Side-chain edits in a minibinder against a GIY-YIG domain protein

An arginine ringed by the binder's acidic side chains marks this site on a GIY-YIG domain-containing protein from a viral metagenome. It belongs to a basic helix, while another target helix offers a more hydrophobic surface. The 76-residue minibinder reaches both with its two helices.

Target sequence: MVCSKCKQPGHNVTSCNMVSPMTEPTYVPPEKKENTYYCYFLGQHNNWNGQTYNGYTTNLKRRLRQHNGEIKGGAWATTAKDNGSWSFIAVLTSSSWQSISRAMACEWNCRYPTRKKPRPKIYAGSEGRINSLSEIFTHIKDDVRLYIHPEFYDQSVNLNLPSHVTLCTNLDELSNK

Starting binder: MKSEKEKIKEILRKQIQIIIQIEDELVRIAQELDKIIDENPGDTELEETLTIQIDILLRIIRILFEIKLAIQELIS

In silico complex, binder last:
Amino acid sequence: MVCSKCKQPGHNVTSCNMVSPMTEPTYVPPEKKENTYYCYFLGQHNNWNGQTYNGYTTNLKRRLRQHNGEIKGGAWATTAKDNGSWSFIAVLTSSSWQSISRAMACEWNCRYPTRKKPRPKIYAGSEGRINSLSEIFTHIKDDVRLYIHPEFYDQSVNLNLPSHVTLCTNLDELSNK
Amino acid sequence: MKSEKEKIKEILRKQIQIIIQIEDELVRIAQELDKIIDENPGDTELEETLTIQIDILLRIIRILFEIKLAIQELIS
Repeated sequence: MVCSKCKQPGHNVTSCNMVSPMTEPTYVPPEKKENTYYCYFLGQHNNWNGQTYNGYTTNLKRRLRQHNGEIKGGAWATTAKDNGSWSFIAVLTSSSWQSISRAMACEWNCRYPTRKKPRPKIYAGSEGRINSLSEIFTHIKDDVRLYIHPEFYDQSVNLNLPSHVTLCTNLDELSNK
Repeated sequence: MKSEKEKIKEILRKQIQIIIQIEDELVRIAQELDKIIDENPGDTELEETLTIQIDILLRIIRILFEIKLAIQELIS
């Protein structure tokens, strides 16, 4: 067990003796690398309880524009069911992903947090997808930077994320590169 | 002397390695297409065309990944 507040093994958040006035995510500036791979979750900002989606990309900004129907001509625009309503609720990346295969293994585990089909109904909706991160990171051991939408910050802090996961701010800055 | 079953597993492990190499090459191409889009701002027709190609590449990579998982199941 790893304390979600201090990220140390051996206790939980209720027994944490770390002196921390807040559980705010640590700020980490976005990395600029030509081979950076992203796993992402989408929710609908006009209805967080609505449909969600998760995927992978090498270009967050273009992919979001595509999901929101802002780029014409692609057959895959079918994922933009509610034009203009998709927002990133979480983005995962790791400097250790030197092959797309590693990012795709992470993306598959995001789709199936239990590593079994189908995804449990308790993980439905934006809140449910964020809750699923706890189980996802029992399987994904890479050193991951996790960028969370502000709407879900408090929820993410309470997830007891393991020490190899770093909560990060500035999702908007990352997603506009 | 290796059994026939072990020889088959060796071939399947080689297939997994080849799939990984193909996935990596396809994503590199997708990234090159993204770079071309960024280097030609305002060219809407180019952006639309290359976005379609990038989506096709990512779908192919997804299919290859699923095949790799099935092969891994066979040899486990």

All structures and binding effects here are computed, and none has been tested by experiment. Each mutant is made from, and compared with, the best design so far, called the parent. Edited residues always belong to the binder.

Changing Asp24 to Lys and Gln31 to His, in helix 1, gives a large predicted loss. In the parent, Asp24 hydrogen-bonds to target Ser99 and the Ile100 backbone, and Gln31 to the backbone of target Glu34. The mutant cannot be placed reliably. Lysine's inability to accept hydrogen bonds may be responsible, although neither edit is isolated.

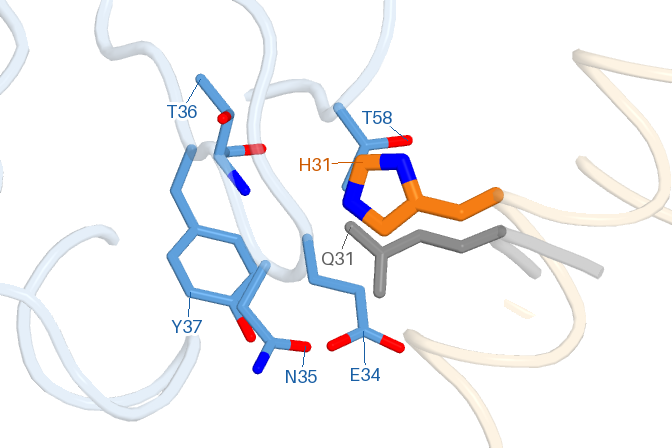
Gln31 to His, with the old side chain gray, the new one orange, and target Glu34, Asn35, Tyr37 and Thr58 blue. Each close-up shows one of several predicted models, with close polar atoms joined by dashes; some don't hold up in repeat predictions, and the text doesn't count them.

With Glu47 to Lys and Glu48 to Leu, in helix 2, the design ranks far worse. Glu47 normally forms salt bridges with target Arg62 and Arg65, while Glu48 lies against target Lys72. No dependable binding mode emerges, plausibly because a positive charge now faces this basic patch.

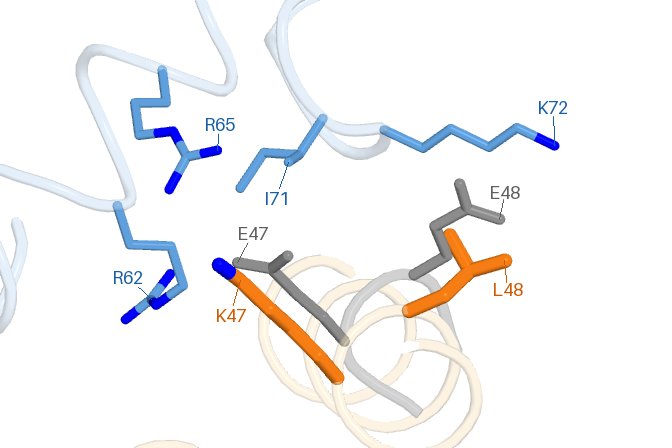
Glu47 to Lys and Glu48 to Leu beside target Arg62, Arg65, Ile71 and Lys72.

Combining Val27 to Ile, Ile37 to Met, Phe65 to Asp and Glu66 to Lys is computed to be strongly unfavorable. The parent's Phe65 rests on target Met104, Ala105 and Trp108, where burying a carboxylate should be costly. This is only a likely cause, since the edits come together and the mutant's placement is uncertain.

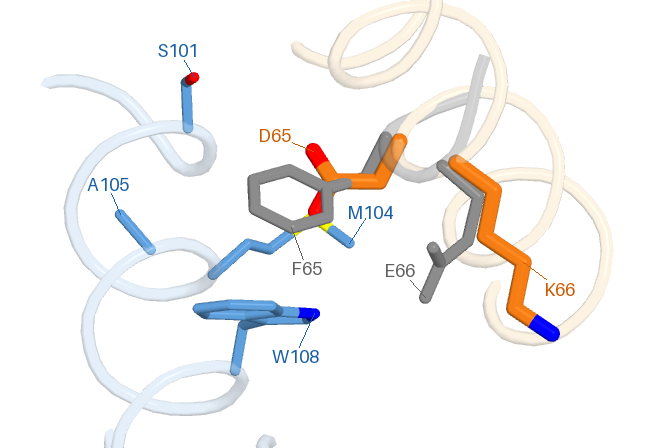
Phe65 to Asp and Glu66 to Lys, overlaid on the parent's pose, near target Met104, Ala105 and Trp108.

For Glu23 to Asp, Glu47 to Lys, Arg62 to Phe and Leu69 to Ile, predicted affinity decreases sharply. Binder Arg62 ordinarily pairs with target Glu107, which phenylalanine cannot do, and the charge at binder position 47 is again reversed. Either could matter, but there is no trustworthy complex to inspect.

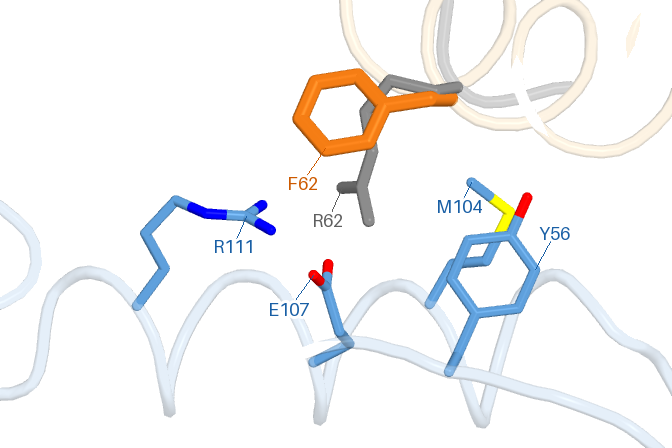
Binder Arg62 to Phe, overlaid on the parent's pose, with target Tyr56, Met104, Glu107 and Arg111.

The mutant carrying Arg59 to His and Gln72 to Glu, in helix 2, ranks better and becomes the parent. Arg59's contact with target Trp76 disappears, and neither new residue touches the target consistently. Elsewhere, binder Glu23 gains a hydrogen bond to target Ser101, and binder Arg62 meets target Met104. The benefit may be indirect, perhaps helped by less positive charge near a basic site.

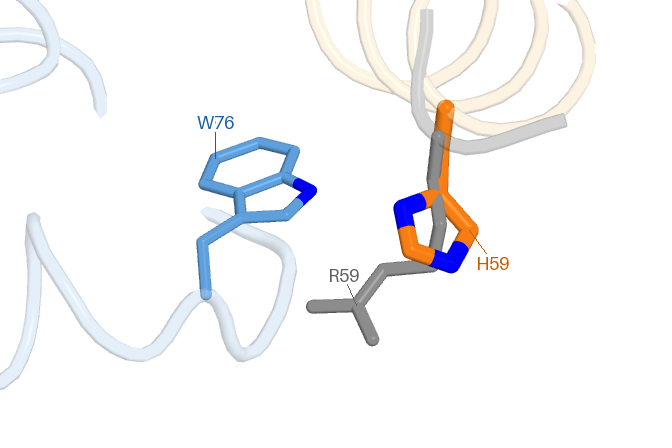
Arg59 to His with target Trp76.

Ile20 to Leu with Gln21 to Arg brings a predicted gain, and both edits are kept. Where isoleucine only grazes target Ser99 and Ser101, leucine lies against target Tyr27. Arg21 finds no stable partner, and binder Asp24 loses its hydrogen bond to target Ser99. Nonpolar packing against the aromatic ring may explain the gain.

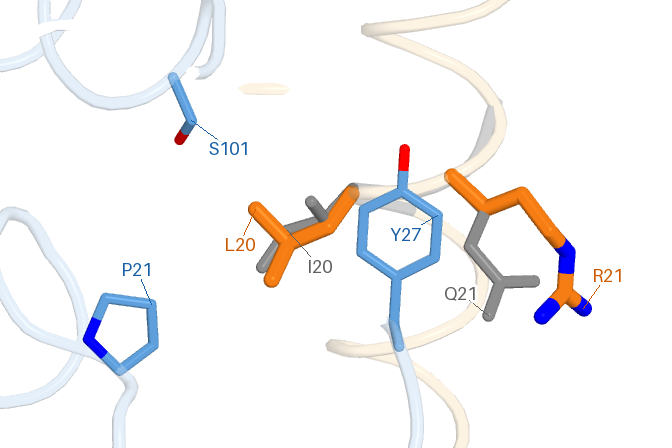
Ile20 to Leu and Gln21 to Arg near target Pro21, Tyr27 and Ser101, with the old binder overlaid on the new pose.

Together, Glu47 to Asp, Glu48 to Lys, Ile56 to Tyr and Phe65 to Tyr produce a large predicted loss. The shorter Asp47 keeps the salt bridge to target Arg65 but loses target Arg62 and Ile71. Binder positions 48 and 56 release target Lys72 and Trp76, and the binder shifts. Tyr65 retains phenylalanine's partners, so the trouble may lie earlier in helix 2.

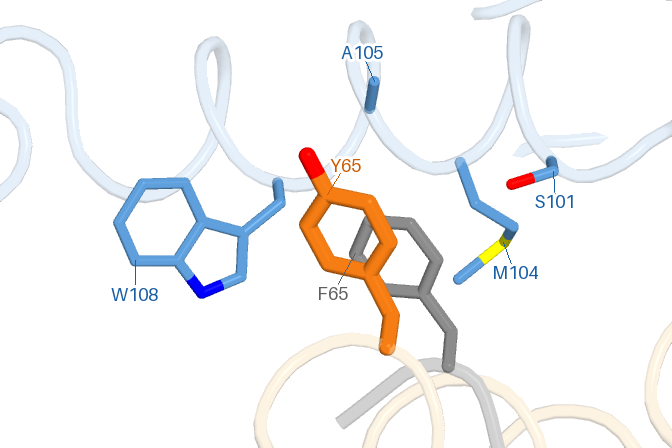
Phe65 to Tyr with target Ser101, Met104, Ala105 and Trp108.

With Glu23 to Met, Arg28 to Asn, Gln31 to Ile and Ser76 to Gln, predicted affinity increases, giving a new parent. Met23 trades a hydrogen bond to target Ser101 for packing against target Ile100 and Ser101. Ile31 keeps glutamine's contacts with target Asn35 and Thr58, while Asn28 and Gln76 make no lasting contact. Added nonpolar surface at the interface is a plausible contributor.

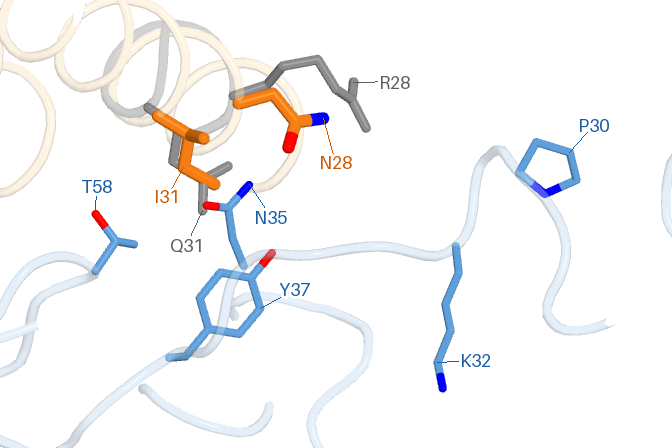
Gln31 to Ile and Arg28 to Asn near target Pro30, Asn35, Tyr37 and Thr58.

Leu20 to Ala plus Thr51 to Gln ranks far worse. In these models, both leucine and alanine merely brush target Ser101. Gln51 keeps threonine's contacts with target Gln66 and Ile71 and adds target Arg62. The contacts do not explain the loss.

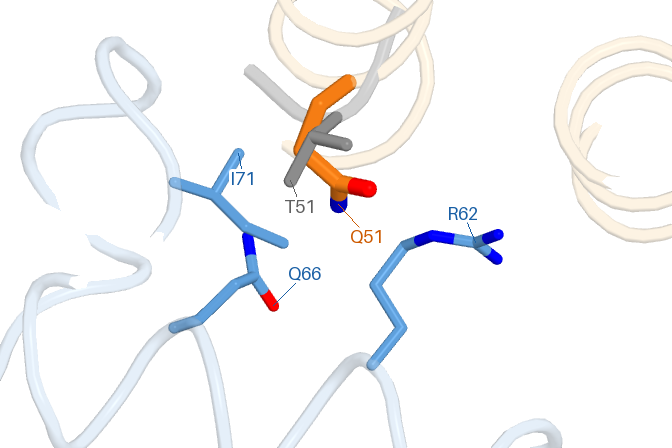
Thr51 to Gln among target Arg62, Gln66 and Ile71.

Glu66 to Leu leaves predicted affinity essentially unchanged and is not kept. Either side chain only skims target Trp108, suggesting that this helix 2 position is too peripheral to reward a hydrophobic residue.

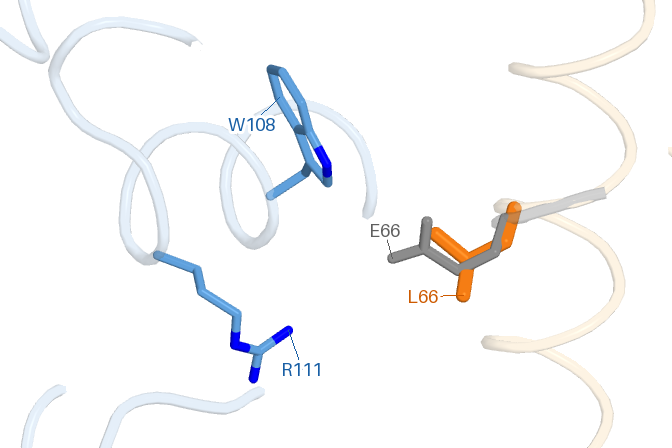
Glu66 to Leu near target Trp108 and Arg111.

The pairing of Asp38 to Ile and Arg62 to His is computed to be unfavorable. Asp38's salt bridge to target Arg62 is lost, as is that from binder Arg62 to target Glu107, and the replacements scarcely reach the target. Binder Asp55, Leu58 and Leu69 also lose contacts. Losing charge pairs on both helices probably contributes.

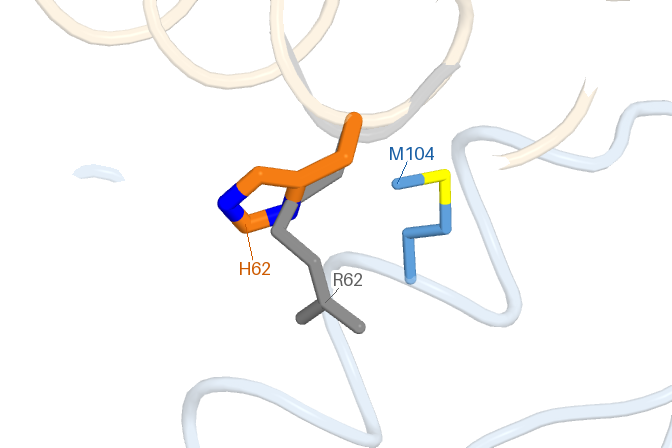
Binder Arg62 to His near target Met104, with the old binder overlaid on the new pose.

Val27 to Trp ranks about the same, so the parent stays. Valine sits against target Tyr37 and Ile100, and the larger indole also reaches target Tyr56, Thr57 and Thr58. There appears to be room here, but filling it brings no computed advantage.

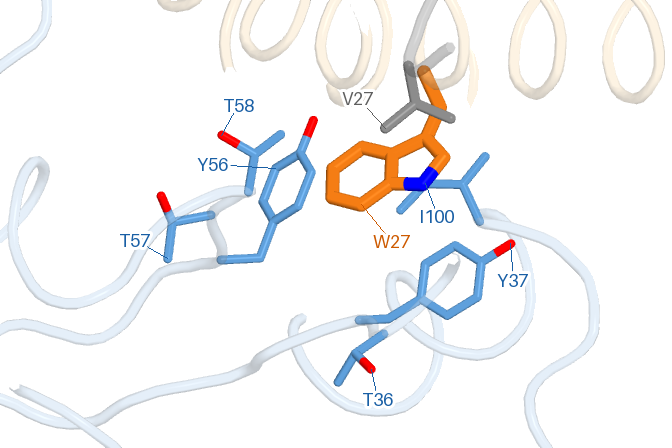
Val27 to Trp with target Tyr37, Tyr56, Thr57, Thr58 and Ile100.

Reverting Met23 to Glu while changing Val27 to Leu causes a large predicted loss. Leu27 keeps valine's partners, but Glu23 hardly reaches target Ile100 and Ser101. Binder Asp24 loses its hold on target Ser99 and the Ile100 backbone. This loosening seems to outweigh new contacts between binder Asp55 and target Trp76.

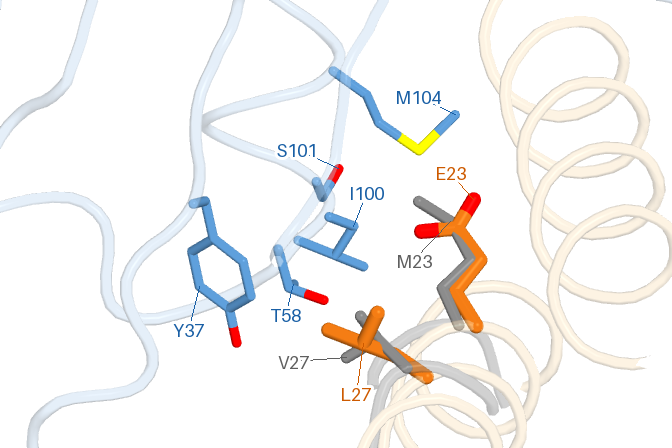
Val27 to Leu and Met23 to Glu near target Tyr37, Thr58, Ile100 and Ser101.

Met23 to Val with Ile37 to Trp is computed to be highly unfavorable. The short valine makes only glancing contact with target Ile100 and Met104, while Trp37 keeps target Arg62 and adds Ile71. Binder Asp24 again loses target Ser99 and Ile100, and binder Ile31 leaves target Thr58. Methionine may help seat helix 1, although it is never replaced alone.

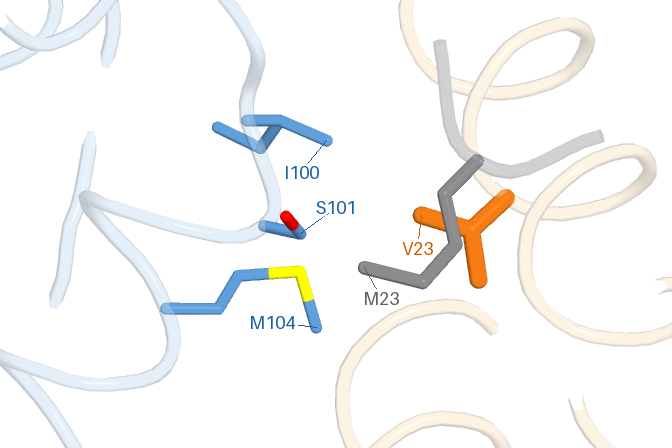
Met23 to Val beside target Ile100, Ser101 and Met104.

Leu58 to Lys, in helix 2, yields a predicted gain and is carried forward. Lysine still lies against target Tyr56, but loses leucine's backbone hydrogen bond to it and approaches the like-charged target Arg63. Binder Asp55 loses its salt bridge to that arginine, and binder Leu69 leaves target Trp108. On helix 1, however, the Leu20 backbone hydrogen-bonds to target Tyr27, Asn28 hydrogen-bonds to target Asn35, and Asp24 meets target Pro30. These distant contacts may account for a gain that the local chemistry does not explain.

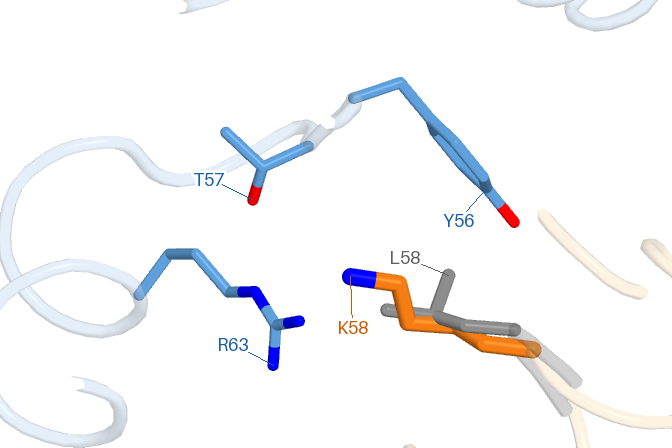
Leu58 to Lys near target Tyr56, Thr57 and Arg63, with the old binder overlaid on the new pose.

Arg13 to Met is computed to be neutral and is not retained. A faint contact with target Met22 gives way to packing against target Glu24, in a stretch that appears marginal to the site.

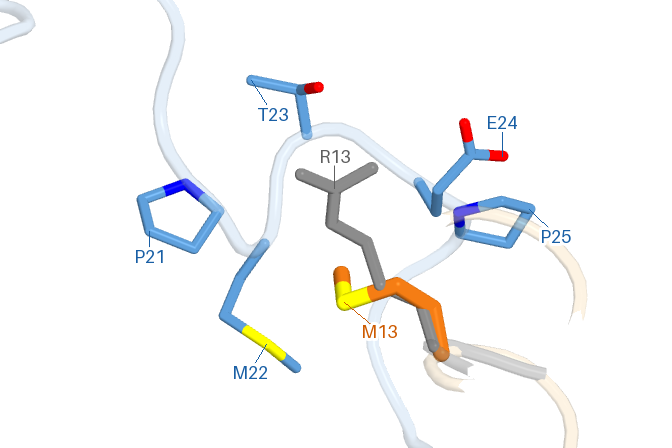
Arg13 to Met alongside target Pro21 through Pro25.

The best design overall is the Leu58 to Lys mutant, which ranks far better than the start and has a confidently modeled interface. It also inherits Leu20, Arg21, Met23, Asn28, Ile31, His59, Glu72 and Gln76.

Final binder: MKSEKEKIKEILRKQIQIILRIMDELVNIAIELDKIIDENPGDTELEETLTIQIDILKHIIRILFEIKLAIEELIQ

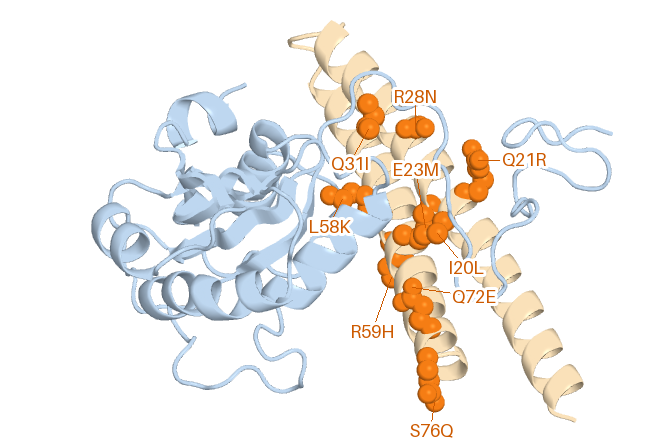
The final complex, with the target pale blue, the binder pale orange and side chains that differ from the start as orange spheres.

The predictions favor a binder that meets the basic helix with acids: Asp34, Asp38 and Glu47 surround target Arg62, with Glu47 also reaching target Arg65. At the more hydrophobic helix, they favor nonpolar Met23 and Val27 against target Ile100, and Ile61 and Phe65 against target Met104. Polar anchors flank this packing, with binder Asp24 accepting hydrogen bonds at target Ser99 and Ile100, and binder Arg62 pairing with target Glu107. Binder Leu20 covers target Tyr27, and Lys58, the only edit shown to rank better by itself, lies along target Tyr56.

The predictions argue against lysine at binder positions 24 and 47, aspartate at 65, and giving up Met23 or the salt bridges of binder Asp38, Glu47 and Arg62, though each warning rests on combined edits. Extra bulk at binder position 27, or hydrophobic residues at 13 and 66, bring no predicted gain.